The target is an ABC transporter ATP-binding protein from Bacillota.

Target sequence: MTVANMKDVIKRFGNVQALDHVSFEIQEGEVLGLLGPNGAGKTTAIRALAGLIGSDSGEIMLFGEKQEVNNIRLKQHLGLITQEVTVFEELTAEENLRFFGGLYGVKGDKLRQRVKETLEFVGLSEHSKKAPGKFSGGMQRRLNIACALVHSPKLLFGAVDAS

Starting minibinder: MKKSGNIRVKFDDDDDDDEKKSIKEEIKKAVEFANEVNIIKPKDFPFIIFMNYEKKGKKSSRTITARFKKGKDGSFEDLEEEK

Structure prediction before any mutation:
Amino acid sequence: MTVANMKDVIKRFGNVQALDHVSFEIQEGEVLGLLGPNGAGKTTAIRALAGLIGSDSGEIMLFGEKQEVNNIRLKQHLGLITQEVTVFEELTAEENLRFFGGLYGVKGDKLRQRVKETLEFVGLSEHSKKAPGKFSGGMQRRLNIACALVHSPKLLFGAVDAS
Amino acid sequence: MKKSGNIRVKFDDDDDDDEKKSIKEEIKKAVEFANEVNIIKPKDFPFIIFMNYEKKGKKSSRTITARFKKGKDGSFEDLEEEK
Repeated sequence: MTVANMKDVIKRFGNVQALDHVSFEIQEGEVLGLLGPNGAGKTTAIRALAGLIGSDSGEIMLFGEKQEVNNIRLKQHLGLITQEVTVFEELTAEENLRFFGGLYGVKGDKLRQRVKETLEFVGLSEHSKKAPGKFSGGMQRRLNIACALVHSPKLLFGAVDAS
Repeated sequence: MKKSGNIRVKFDDDDDDDEKKSIKEEIKKAVEFANEVNIIKPKDFPFIIFMNYEKKGKKSSRTITARFKKGKDGSFEDLEEEK
């Protein structure tokens, strides 16, 4: 099943063409790399897929639905894993997960369940009450991944930057 | 019985060697990132890795796709050019 696709997507900001006839599709169970010739394209593609910006032309589909600007309902199904680890060092691992889950609308008993499940998935259950400032780099990466997963996304993004 | 992992990319006939080299370098970085987050299983969460390649001249501005499969040891393997 096709999870997401773009068809001939163009996006310009002034004289900068951030996306130039971008076409791809990704199926369940795939890892896909998208390589573009400029740095603006990564952020632009992610924001367009999330419905945070619109395209100038072309079509974006997510989960069998057409994605359009300001259609942020589908954003809750997306997770982002950045190359740099970004977690709140003053909060415990558990508190970090509650914060990010809350940002995506996970509440109450479901949030408590997801926090527990996600800590188990990344192997951090025994460190749930610890702040990540004392974690190893590998543990910090696992927490970063957990923060991207706690809201149960259906599609994950990663971004790799040269510098 | 299990398939080896592959990374497959197709270059156009008019891609020059400098641009191909830049693209292969970025794919290697994507492999490192994919291996770093290897606890994520694609069958549970399809995963898109966005990358840049640095232009080495005035080449066509196009997006290149690379498809990643895990190897037998659970890591991503070397690049294979698709003909």

All structures and binding effects here are computed, not measured, and may be mistaken.

## Candidate 1

I39F/I48W/M51W/K55I comes out far behind the starting design, our first template, in the prediction. In that template, the binder's Ile48 and Met51 lie on its first strand, which pairs with target strands on both sides. Ile48 fits among the target's Phe24, Ile26, Leu34, Leu155 and Phe157. The mutant cannot be placed reliably on the target. Two tryptophans may overcrowd the strand, though the loop mutations at 39 and 55 could contribute.

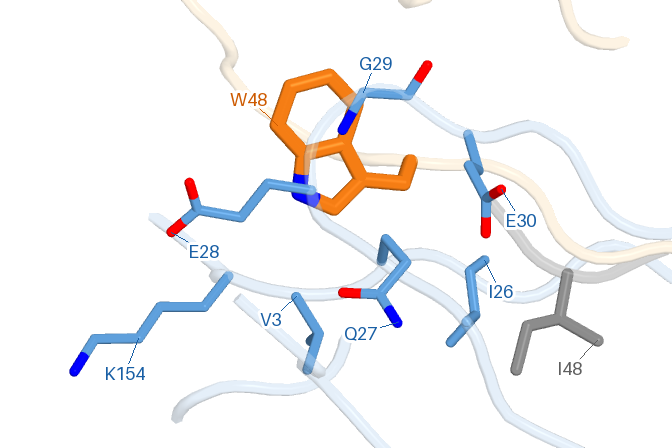
I48W laid onto the template's pose, with the old side chain gray, the new one orange, and target residues including Val3, Ile26 and Glu30 blue. Each close-up shows one of several predicted models, with close polar atoms joined by dashes; some don't hold up in repeat predictions, and the text doesn't count them.

## Candidate 2

F47M comes out ahead in the prediction and becomes the template. On the binder's first strand, Phe47 rests against the target's Val31, Leu156, Phe157 and Gly158. Methionine keeps only Leu156 of these, along with the backbone hydrogen bonds to target Glu30 and Leu32. A slimmer, flexible side chain may let the strand settle better, and binder Phe50 now reaches target Leu49.

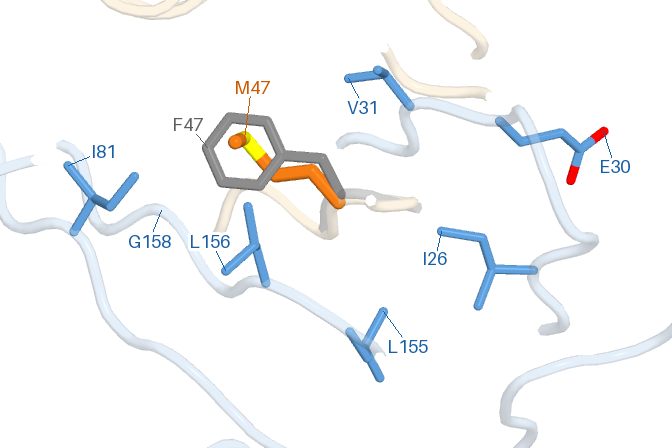
F47M among target residues including Val31, Leu156 and Gly158.

## Candidate 3

With E26Q/A30E/F33T/N52T, the design falls far behind in the prediction. The template's helix sets Phe33 against the target's Ile81, Gln83, Gly158 and Val160, while binder Ala30 grazes that same valine. No dependable complex emerges for the mutant. Shrinking the ring and adding a charge beside a largely nonpolar patch are plausible causes, but neither is tested alone.

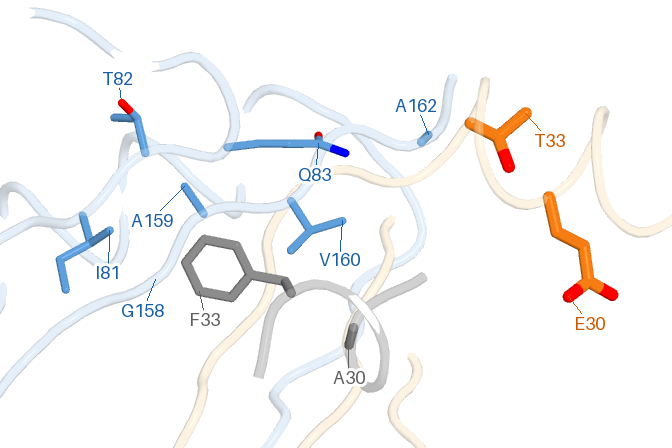
F33T and A30E laid onto the template's pose, near target Ile81, Gln83 and Val160.

## Candidate 4

The prediction puts E26Q/I39F/M47R/I48T far behind the template. Binder Met47 and Ile48 normally meet hydrophobic target side chains, Leu156 for the former and a pocket including Phe24 and Phe157 for the latter. The mutant's position is too uncertain to show new contacts. Arginine would bring charge into these surroundings and threonine would fill less of the pocket, so both are suspects.

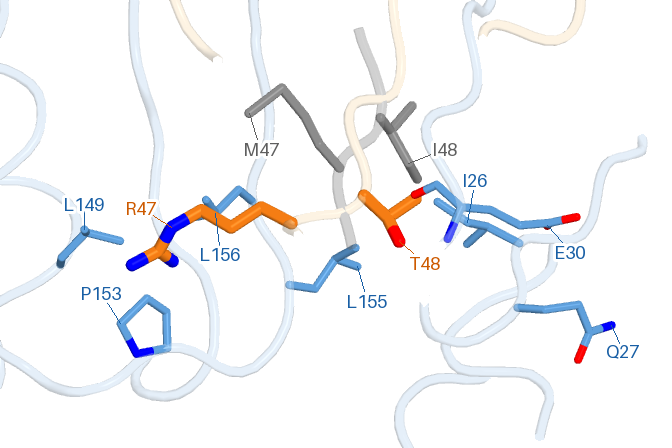
I48T and M47R overlaid on the template's pose, with target Ile26, Leu155 and Leu156.

## Candidate 5

R62S comes out behind in the prediction. Arg62, in a binder loop, only brushes the target's Leu35, Gly36 and Pro37, and serine retains just a faint contact with Pro37. Packing shifts elsewhere, with binder Ile23 losing target Leu35 and binder Ile40 losing target Leu156, while other contacts form. The local contacts do not readily explain the result.

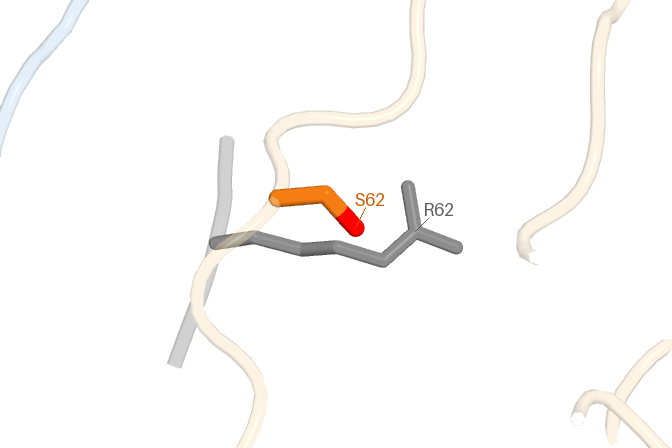
R62S, with no target residue near enough to draw.

## Candidate 6

K29E/I40V/I48D/T63I lands far behind in the prediction, and the F47M template stays. No trustworthy arrangement of the two chains is found. Aspartate at binder position 48 is a likely liability, since burying a carboxylate in a hydrophobic pocket strips it of water without supplying a partner. Shortening binder Ile40, which touches target Ile145 and Leu156, may add to the cost.

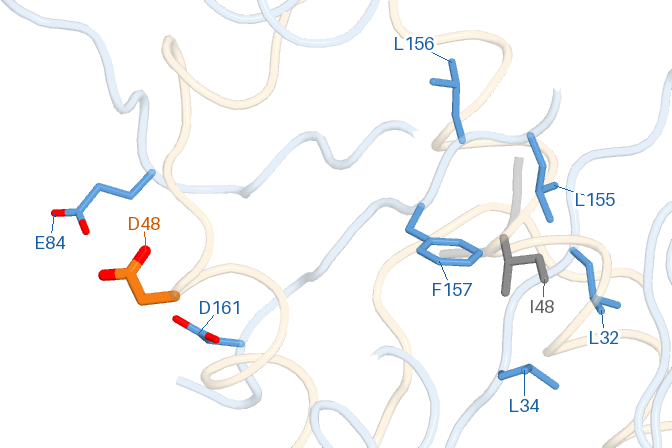
I48D placed on the template's pose, near target Leu32, Leu34, Leu155 and Phe157.

## Candidate 7

F45Y/A66I/F68L/F76Y comes out ahead in the prediction, and all four mutations join F47M in the template. On the binder's second strand, Ala66 offers only a backbone hydrogen bond to target Gly33. Isoleucine keeps that bond and adds packing against Gly33 and the target's Leu35.

In the binder's loops, Tyr45 keeps the contacts phenylalanine makes with target Leu149, Pro153 and Leu156. Binder Leu68 and Tyr76 both stay on target Val31, though position 68 gives up Gly33. Isoleucine suits strands and its added packing is an attractive explanation, but the gain belongs to the group.

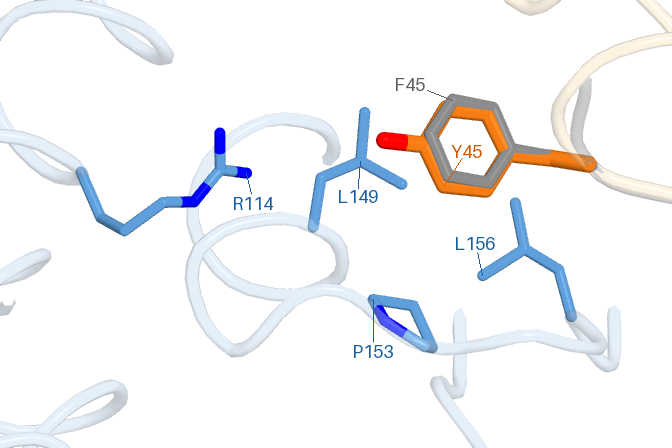
F45Y beside target Arg114, Leu149, Pro153 and Leu156.

## Candidate 8

In the prediction, I23Y falls behind the new template. Ile23 extends from the binder's helix to lie against target Leu35, whereas tyrosine makes only glancing contact. The larger, flat ring apparently fits this spot less well than a compact aliphatic side chain.

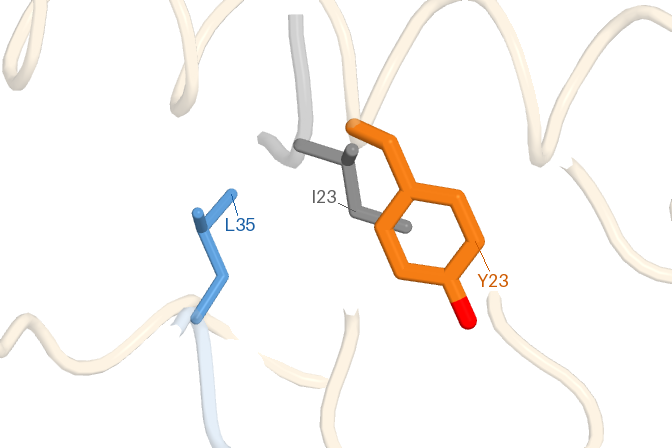
I23Y next to target Leu35.

## Candidate 9

Y53H comes out far behind in the prediction. At the end of the binder's first strand, Tyr53 covers the target's Leu35, Gly36 and Pro37. Histidine retains the Leu35 contact and the backbone hydrogen bond to Gly36, but no longer lies over Gly36 or Pro37. Glycine and proline offer good surfaces for an aromatic ring, and the smaller, more polar imidazole probably covers them poorly.

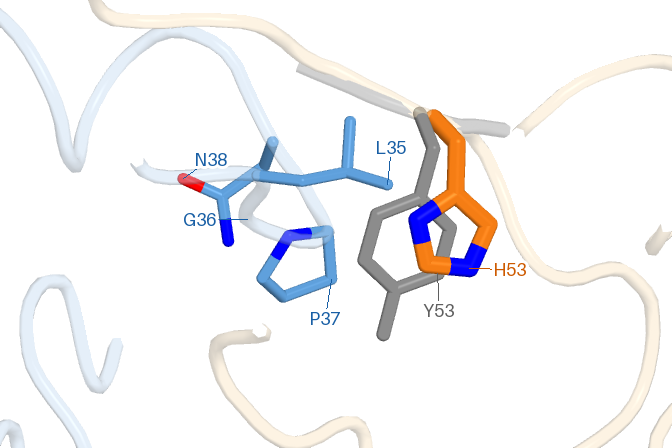
Y53H with target Leu35, Gly36, Pro37 and Asn38.

## Candidate 10

The prediction places I48F behind the template. Phenylalanine keeps all of binder Ile48's pocket contacts and its backbone hydrogen bonds to target Leu156 and Gly158, and even reaches target Leu49. The contacts alone therefore do not explain the loss. The ring may strain a pocket that isoleucine already fills well.

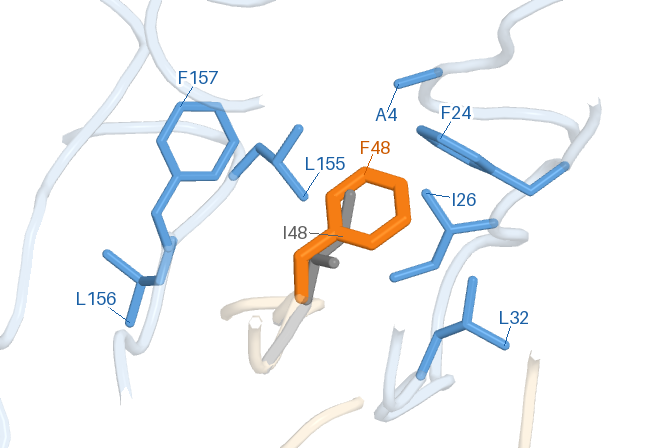
I48F among target Phe24, Ile26, Leu32, Leu155 and Phe157.

## Candidate 11

P42Y ends up behind in the prediction. Pro42, in the loop between the binder's helix and first strand, sits against target Gly29 and Val31 and forms a backbone hydrogen bond with Gly29. Tyrosine trades all of this for contact with target Phe121. Proline's restricted backbone may hold the loop in a shape suited to that hydrogen bond.

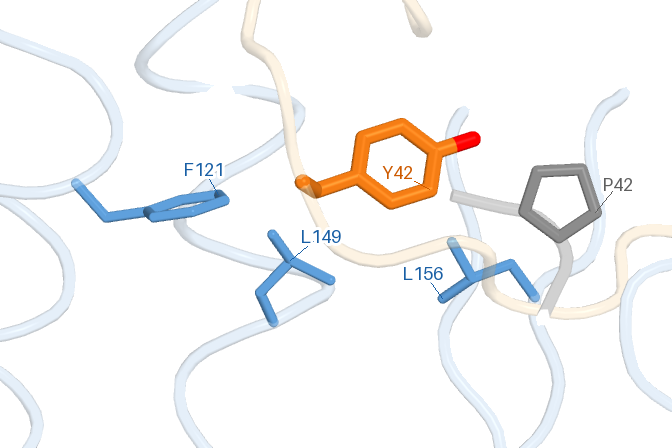
P42Y with the old binder laid onto the new pose, near target Phe121, Leu149 and Leu156.

## Candidate 12

E26D/K29F/K43E/R62M comes out far behind in the prediction. In the template's helix, Lys29 leans on target Val160 and hydrogen-bonds to target Ser163, while the other three mutated residues only skim the target. Phenylalanine's side chain cannot form such a bond, which may matter. Without a credible model of the mutant complex, the cause remains open.

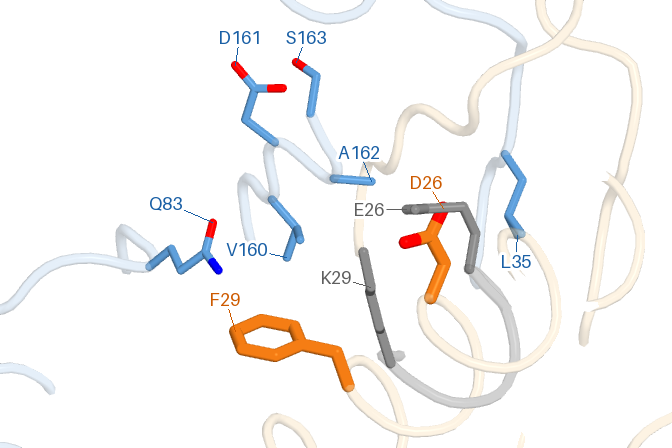
K29F and E26D near target Leu35, Val160, Ala162 and Ser163.

## Candidate 13

For E26D/K43V/M47I/R62L, the predicted result is far behind the template. Of the binder residues replaced, only Met47 is closely engaged, through strand pairing and contact with target Leu156. The mutant has no reliable placement. Isoleucine branches next to the backbone and might fit less easily than methionine, but the peripheral mutations cannot be dismissed, given the setback with R62S.

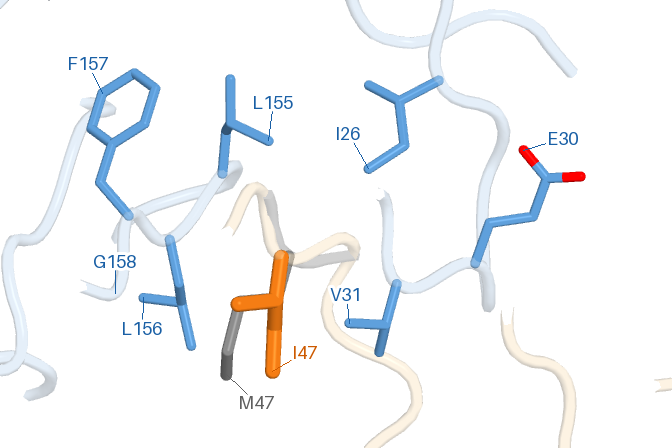
M47I with target Glu30, Val31, Leu156 and their neighbours.

## Candidate 14

P42N/Y45F/M51A/I66L comes out behind in the prediction. Binder Asn42 holds no lasting contact, so the link to target Gly29 disappears. Binder Phe45 exchanges target Pro153 for Phe121. On the binder's strands, Ala51 and Leu66 keep their backbone hydrogen bonds but stop packing against target Gly33, and Ala51 also loses target Val160. Thinner packing and a released loop could each account for the decline.

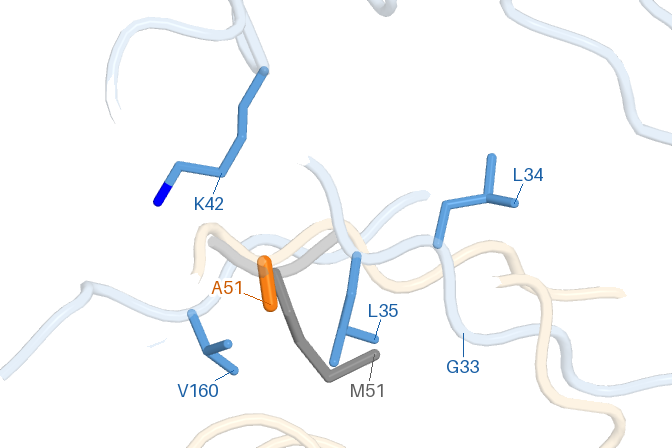
M51A near target Gly33, Leu34, Leu35 and Val160.

## Candidate 15

V37G drops far behind in the prediction. Val37 ties the binder's helix to target Ile145, and glycine makes no persistent contact in its place. Farther away, binder Ile27 slips off target Leu35. Glycine both removes a hydrophobic side chain and tends to destabilize helices, so the damage may extend to how the whole helix sits.

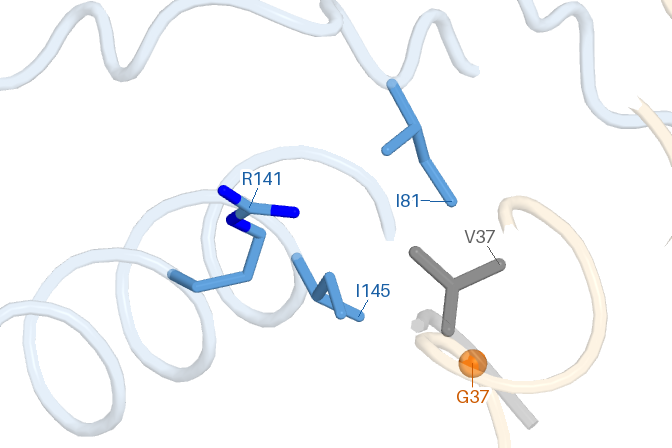
V37G with target Ile81, Arg141 and Ile145.

## Candidate 16

The prediction leaves P46Q behind the template. Just before the binder's first strand, glutamine preserves proline's contacts with target Val3, Ile26, Leu155 and Leu156, and adds hydrogen bonds to the backbone of target Gly29 and Lys154. However, binder Val37 loses target Ile145, and binder Ile39 loses target Phe121 and Val122. The new bonds may not repay the loss of proline's rigidity and the rearranged packing.

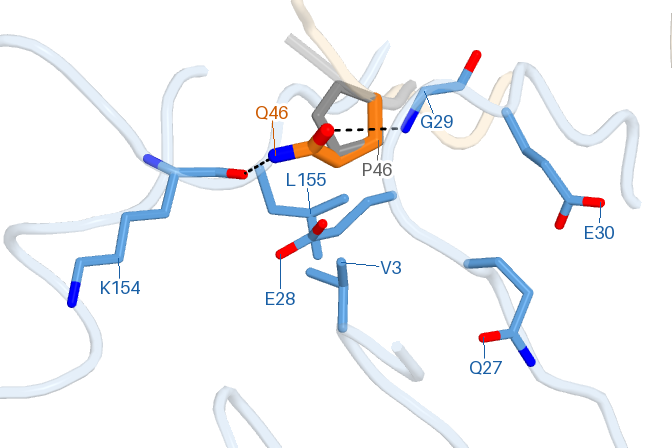
P46Q among target Val3, Gly29, Lys154 and Leu155.

## Candidate 17

I27Y/P42S/Y45M/Y76K comes out far behind in the prediction. The binder's Tyr27 and Lys76 lose hold of target Leu35 and Val31, respectively, and its Ser42 lacks the hydrogen bond to target Gly29. Binder Met45 keeps target Leu156 and gains Lys154, but leaves Leu149 and Pro153. Weakening several hydrophobic contacts at once probably explains the size of the drop.

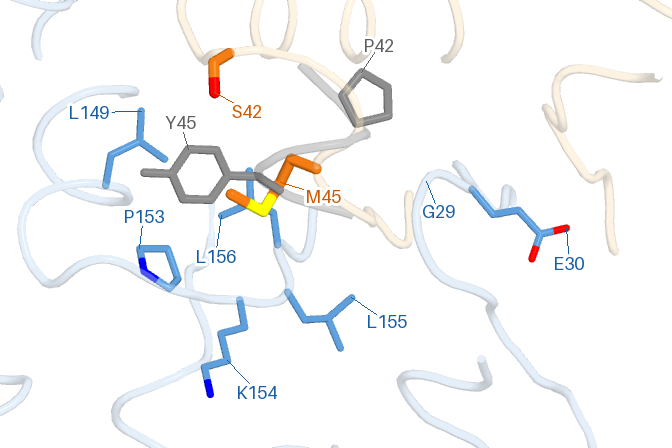
Y45M and P42S near target Gly29, Leu149, Pro153 and Leu156.

## Candidate 18

With F33H/E36L/I39L/N52D, the binder falls far behind in the prediction. On its helix, His33 gains a hydrogen bond to target Arg141 but loses target Gln83, Gly158 and Val160, and Leu36 gives up glutamate's salt bridge to that arginine. Binder Leu39 disengages from target Phe121 and Val122. On the binder's first strand, Asp52 forms a salt bridge with target Lys42 but also sits near the negative charge of target Asp161. The new polar interactions seem insufficient to offset the losses.

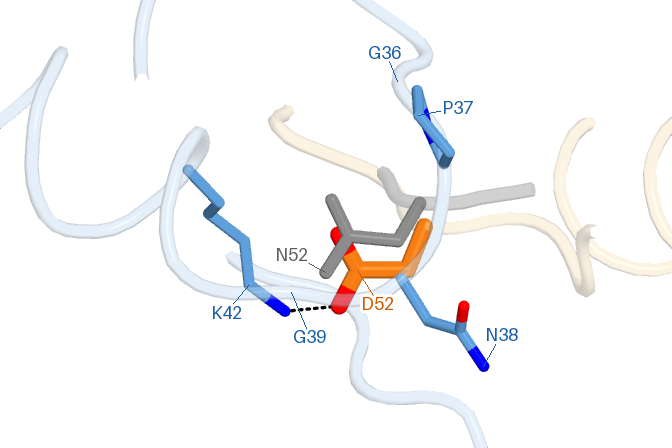
N52D beside target Pro37, Asn38, Gly39 and Lys42.

## What the predictions favor

The best design is candidate 7, which carries F45Y/F47M/A66I/F68L/F76Y. It comes out far ahead of the start in the prediction, with a confidently modelled interface.

Final sequence: MKKSGNIRVKFDDDDDDDEKKSIKEEIKKAVEFANEVNIIKPKDYPMIIFMNYEKKGKKSSRTITIRLKKGKDGSYEDLEEEK

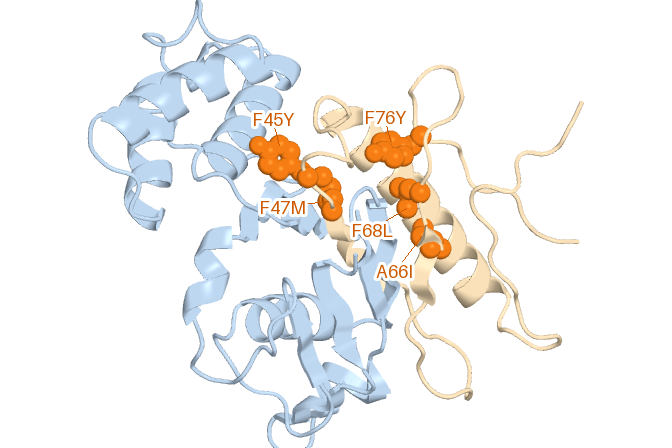
The final complex, with the target pale blue, the binder pale orange, and side chains that differ from the start as orange spheres.

The predictions favor a binder whose residues 46 to 53 pair with the target's backbone along Glu30 to Gly36 and Leu156 to Val160. Within this binder segment, they prefer flexible methionine at 47, isoleucine at 48 and tyrosine at 53, while Phe50 and Met51 supply further hydrophobic packing. A second binder strand pairs with target Gly33 and Leu35, and its Ile66 is favored as a set with the loop residues Tyr45, Leu68 and Tyr76.

Around these strands, single mutations support keeping the binder's aliphatic Ile23 and Val37, its prolines at 42 and 46, and Arg62. Its Ile27, Phe33, Ile39 and Ile40 cover nonpolar target surface, and its Lys29 and Glu36 have polar partners, though these positions are tested only in combinations.

The changes to avoid are larger rings at 23, 42 or 48, histidine at 53, glycine at 37 and, less certainly, charge at 47 or 48. For predicted binding to this target, well-fitted hydrophobic side chains on a paired backbone appear to count for more than extra bulk or additional polar bonds.